The target is an archaeal Pcc1-like subunit of the KEOPS complex, or possibly one domain of it. Its site consists of an exposed β-strand edge and a largely hydrophobic surface between that strand and the neighboring helices. A 79-residue minibinder covers the site with a helix, a loop and a strand.

Target sequence: MKPESQLTFSFETHTEAAALGSVLRPEIKSDSRVKTMLEIKDSQLLLTINATDRNAFRSTVNSYARWIRLYEDIGGIE

Starting binder: EEPEEVLEDALRLAEAIAKRLKSDRIVITIPVKVRDEDGVIELTMTITYRREGDEVRIEDVKLEIYRKDAEEEEEEEEE

Folding the sequences together gives this model.
């Protein structure tokens, strides 16, 4: 079966959501195995991941996690 | 595919992000949907992280289970 998830990050301000969006946007990719989408609504960031199987989902999540670990302080990025 | 395993994968990403954010308080909602021939199972985990100085701690964790069978049941649980 095909896993999907829409992670919602709720912040107190739009600026915080936008900061996270700026960090994640360069890593947003879609291909034949996974489709991802990034959306900012007010003070929320929605990251949608639809994968063809669990391995594709896990690989994508790990890639994002590795990407995020390069940033010492996301809140300082505008 | 086990919905819990997909949730665990998503949790790894959520934690990595929470540790890198400057925000004092972050609420992360993680809905996981698994579709099969019998219907849709949705797990929603809501985690509140609180930043205290240089540390991020979990303040609250909530798990909600929503199941939509082939008969299209419209039951939802609110916090």

All structures and binding effects described here come from computation rather than measurement. Each step makes one or two swaps in the template, meaning the best binder so far, and is judged against it.

The first step puts phenylalanine in place of Ala16 in the helix and glutamate in place of Ile26 in the strand. The variant is predicted to be a far worse binder than the template, and no reliable complex emerges. Ala16 only grazes target Ala65 and Ile68, while Ile26 rests against target Phe11. Crowding by the new ring or a charge on a nonpolar surface could each be responsible.

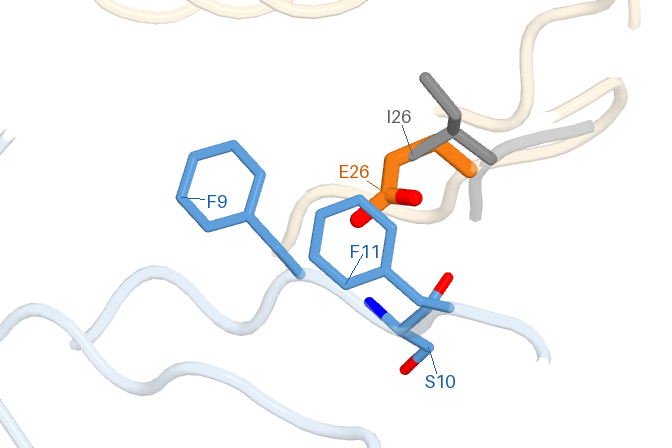
Glutamate in place of Ile26, overlaid on the template's pose near target Phe9, Ser10 and Phe11, with the old side chain gray, the new one orange and target residues blue. The close-ups each come from a single predicted structure, whose polar contacts are dashed; a bond that most other predictions lack is treated as absent in the text.

Grafting valine onto the strand in place of Ile28 leaves the modelled grip about unchanged. Both side chains meet target Phe9, so the extra carbon seems dispensable, although binder Arg20 and Lys22 lose some contacts. The template keeps isoleucine.

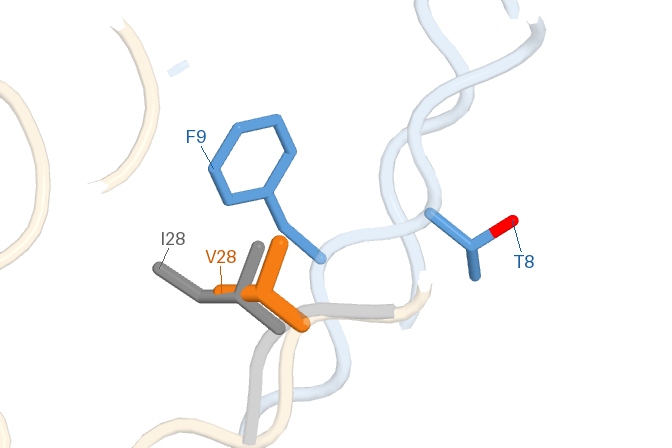
Valine in place of Ile28, beside target Thr8 and Phe9.

As far as predicted binding goes, lysine in place of Arg20, at the helix's end, is neutral. Both long, positive side chains lie against target Ile68 and Ile74, and hydrogen bonds to the backbone of target Tyr71 and Ile74 persist. Lysine trades target Glu72 for Arg69, apparently an even exchange, and is not adopted at this step.

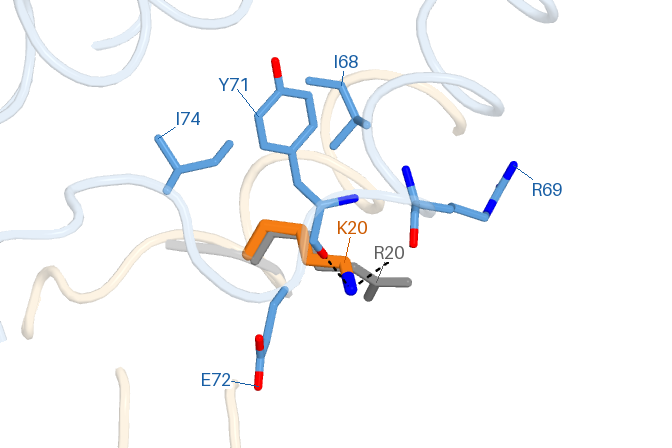
Lysine in place of Arg20, among target Ile68, Arg69, Tyr71, Glu72 and Ile74.

With glutamine in place of Ala10 and valine in place of Ile17, both in the helix, the design is expected to bind far worse than the template. It cannot be placed on the target with confidence. Ala10 ordinarily touches target Leu7, and Ile17 reaches target Phe9, Leu20 and Ile68. Added polar bulk, lost hydrophobic filling or both may be at fault.

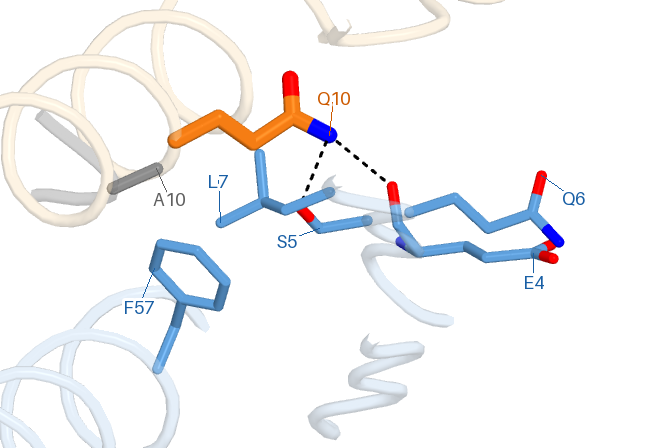
Glutamine in place of Ala10, near target Gln6, Leu7 and Phe57.

Introducing alanine in place of Ser23 in the loop makes little difference to the computed grip. A hydrogen bond to target Glu16 gives way to simple contact with that residue, suggesting that the bond is not essential. Serine stays.

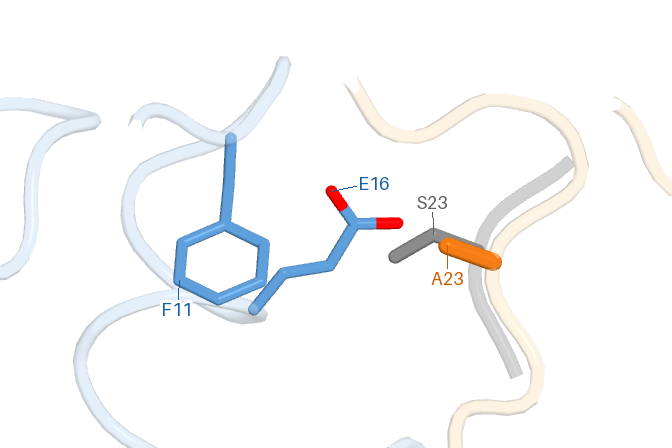
Alanine in place of Ser23, beside target Phe11 and Glu16.

For predicted binding, lysine in place of Arg20 together with valine in place of Ile26 is beneficial. Lysine again engages target Arg69, while valine keeps target Phe11 and adds Phe9. Because lysine alone is neutral, the gain probably involves valine, by itself or in combination; its compact shape may suit these rings. Both swaps enter the template.

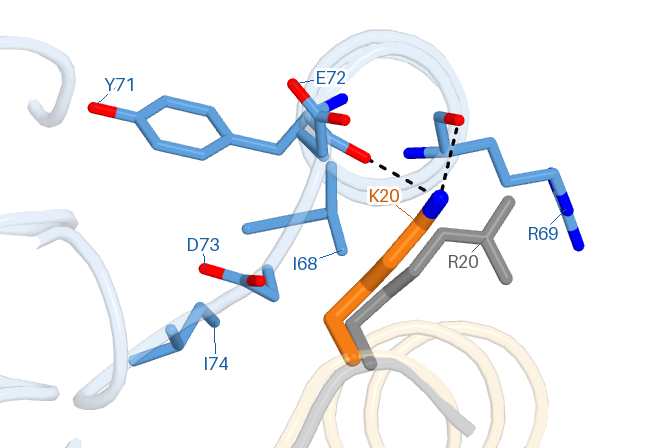
Lysine in place of Arg20, with target Ile68, Arg69 and Tyr71 through Ile74.

The variant with arginine in place of Ala14 is modelled as a far worse binder, with no dependable bound arrangement. This helix alanine lies just within reach of target Leu7 and Phe9, where a long, charged side chain probably finds neither room nor a polar partner.

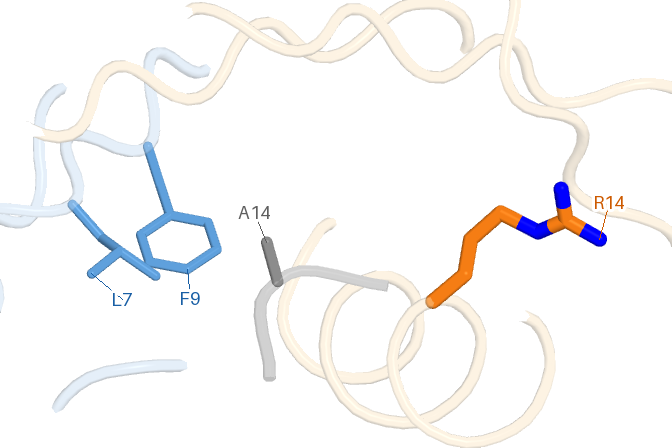
Arginine in place of Ala14, overlaid on the template's pose near target Leu7 and Phe9.

Putting leucine in place of Ser23 greatly loosens the predicted grip and leaves the binder's position uncertain. In the template, this loop serine touches target Phe11 and hydrogen-bonds to target Glu16. Since alanine gives up that bond without penalty, leucine's size is the likelier problem.

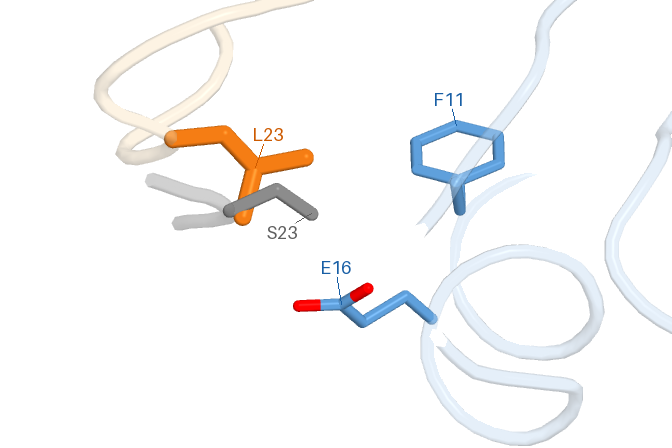
Leucine in place of Ser23, beside target Phe11 and Glu16.

In terms of computed binding, aspartate in place of Pro31 in the strand is strongly beneficial. Backbone pairing with target Gln6 remains, but proline's packing against Gln6 and its hydrogen bond to target Ser5 disappear, as does the contact of binder Ile30 with target Leu7. These losses do not explain the gain. Proline lacks a backbone NH and fits poorly in β-strands, so its removal may allow more regular pairing. Asp31 joins the template.

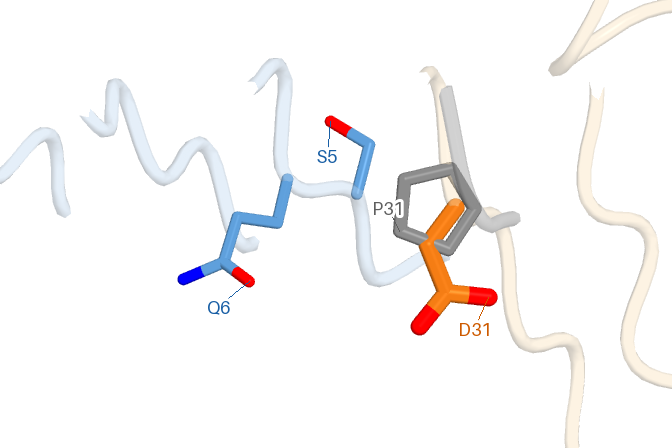
Aspartate in place of Pro31, opposite target Ser5 and Gln6.

Carrying glutamate in place of Asp9 and valine in place of Ala18, both in the helix, the next variant is predicted to bind worse than the template. Asp9 lies against target Phe57, Arg58 and Val61; glutamate keeps only Arg58 of these, but forms salt bridges to it and to target Arg54. Binder Arg12 loses its hydrogen bond to target Asn62, and binder Ala16 parts from target Ile68. Position 18 has no lasting target contact with either side chain, so any effect there is presumably indirect.

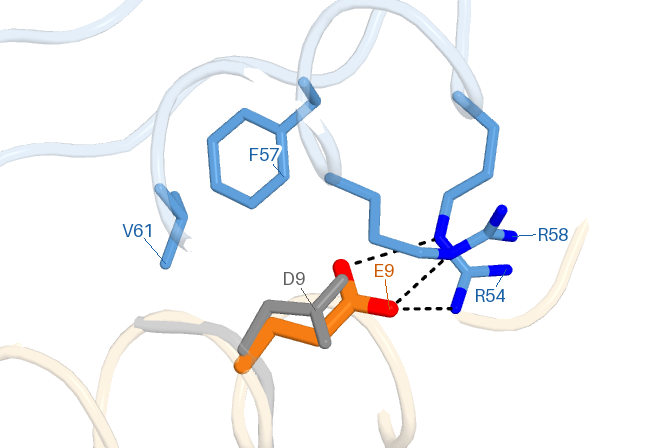
Glutamate in place of Asp9, near target Arg54, Phe57, Arg58 and Val61.

Grafting in methionine in place of Lys20 and asparagine in place of Lys33 loosens the modelled grip. Methionine finds target Leu20 and Val23 but forfeits the hydrogen bonds to the backbone of target Arg69, Tyr71 and Ile74. On the strand, position 33 changes its backbone partner from target Glu4 to Gln6. The binder shifts, and its Val6 and Asp9 leave target Phe57. This step cannot separate the two swaps.

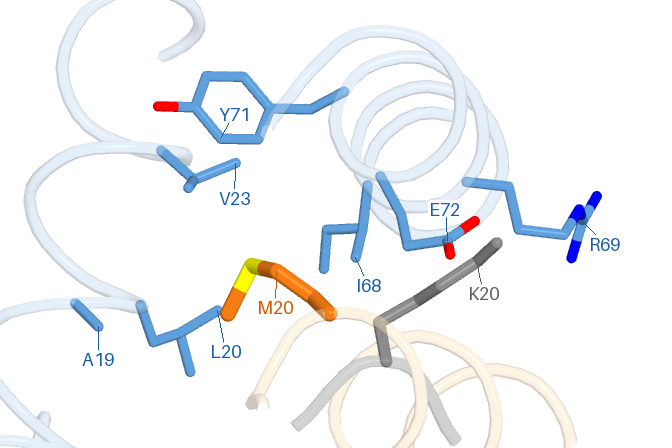
Methionine in place of Lys20, near target Leu20, Val23, Ile68 and Glu72.

As for expected binding, glutamate in place of Asp9 on its own is neutral. It touches target Arg58, this time without salt bridges, and gives up target Phe57 and Val61, while binder Leu13 picks up Val61. The earlier loss with the paired swap therefore probably involves Val18, alone or with glutamate. The template retains Asp9.

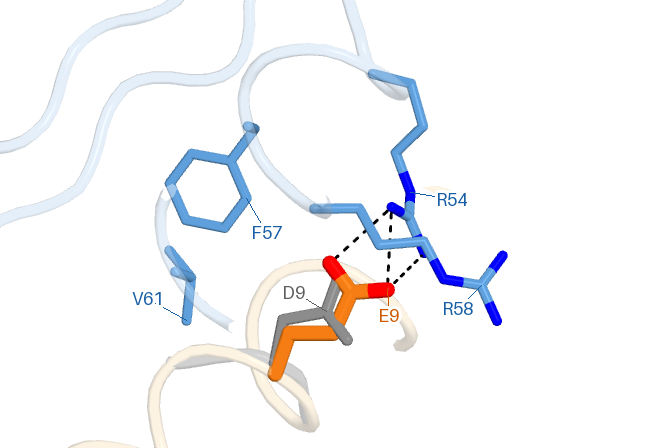
Glutamate in place of Asp9, with target Arg54, Phe57, Arg58 and Val61.

With leucine in place of Val26, the design is computed to be a worse binder. Both residues contact target Phe9 and Phe11, and although binder Asp9 loses target Val61, the contacts offer little explanation. The smaller, β-branched valine may simply suit this strand position better.

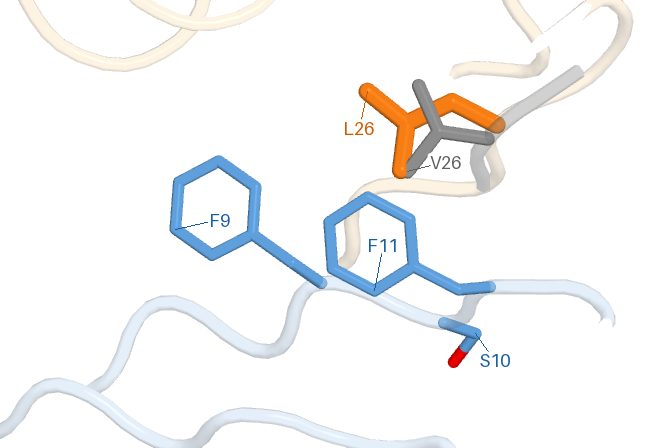
Leucine in place of Val26, beside target Phe9, Ser10 and Phe11.

Introducing only methionine in place of Lys20 weakens the predicted grip. New nonpolar contacts include target Val23 and Ile77, but the hydrogen bonds to target Arg69, Tyr71 and Ile74 again vanish. Lysine and arginine can both donate side-chain hydrogen bonds to backbone carbonyls, whereas methionine cannot, which plausibly accounts for the difference.

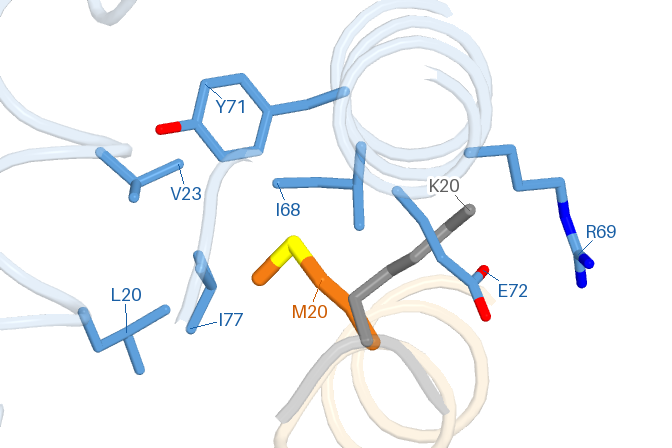
Methionine in place of Lys20, among target Val23, Ile68, Tyr71, Glu72 and Ile77.

Where modelled binding is concerned, glycine in place of Ser23 is detrimental. The loop residue loses target Phe11 and merely brushes target Glu16, with no hydrogen bond. Given that alanine is tolerated, the cost may come from extra flexibility or from having no side chain to fill the space.

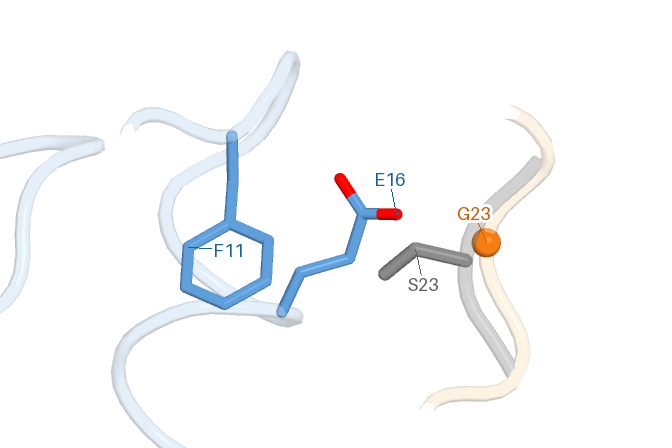
Glycine in place of Ser23, beside target Phe11 and Glu16.

The variant with phenylalanine in place of Leu21 is predicted to bind far worse than the template. Leucine, in the loop, sits against target Phe11 and Ile74; the ring keeps both and also reaches target Glu16, Leu20 and Gly75. Helix contacts rearrange, with binder Leu13 leaving target Leu7 and binder Ala16 leaving target Ala65, and binder Asp24 approaches the like-charged target Glu12. The ring may overfill its space and disturb the surrounding fit.

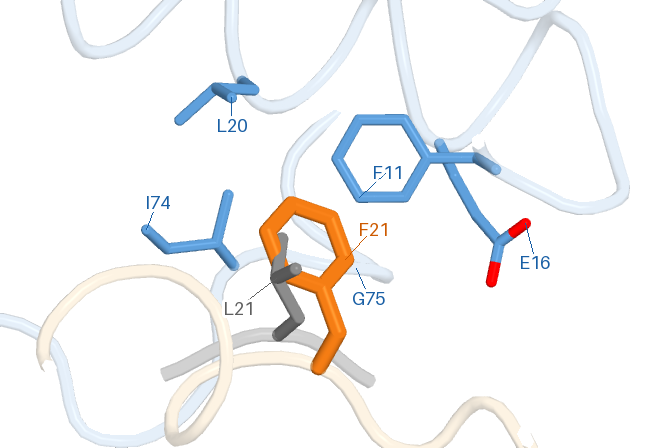
Phenylalanine in place of Leu21, among target Phe11, Glu16, Leu20, Ile74 and Gly75.

The best design overall has lysine in place of Arg20, valine in place of Ile26 and aspartate in place of Pro31. Its interface is confidently modelled, and it is predicted to bind far better than the starting design.

Final binder: EEPEEVLEDALRLAEAIAKKLKSDRVVITIDVKVRDEDGVIELTMTITYRREGDEVRIEDVKLEIYRKDAEEEEEEEEE

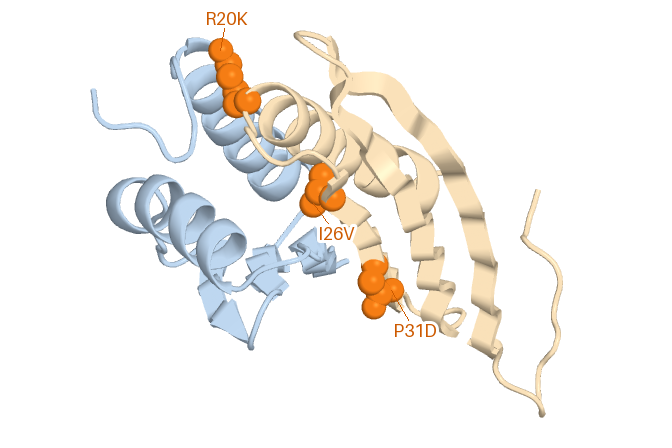
The final complex, with the target pale blue, the binder pale orange and the side chains that differ from the start as orange spheres.

The predictions favor a binder whose strand pairs, through the backbone of positions 27, 29, 31 and 33, with target Ser10, Thr8, Gln6 and Glu4, with aspartate much preferred to proline at 31. Alongside it, binder Leu13, Ile17, Leu21, Val26 and Ile28 cover the hydrophobic surface around target Leu7, Phe9, Phe11 and Ile68. Modest aliphatic side chains suit this surface: valine at 26, isoleucine or valine at 28, and leucine rather than phenylalanine at 21. Binder position 20 does best with lysine or arginine reaching the target backbone, position 23 with serine or alanine, and position 9 accepts either acidic residue.

The predictions disfavor binders with arginine at 14, methionine at 20, leucine or glycine at 23, and leucine at 26. They also caution against enlarging the alanines at 10, 16 and 18, shortening Ile17 or placing a charge at 26, although that evidence comes only from paired swaps.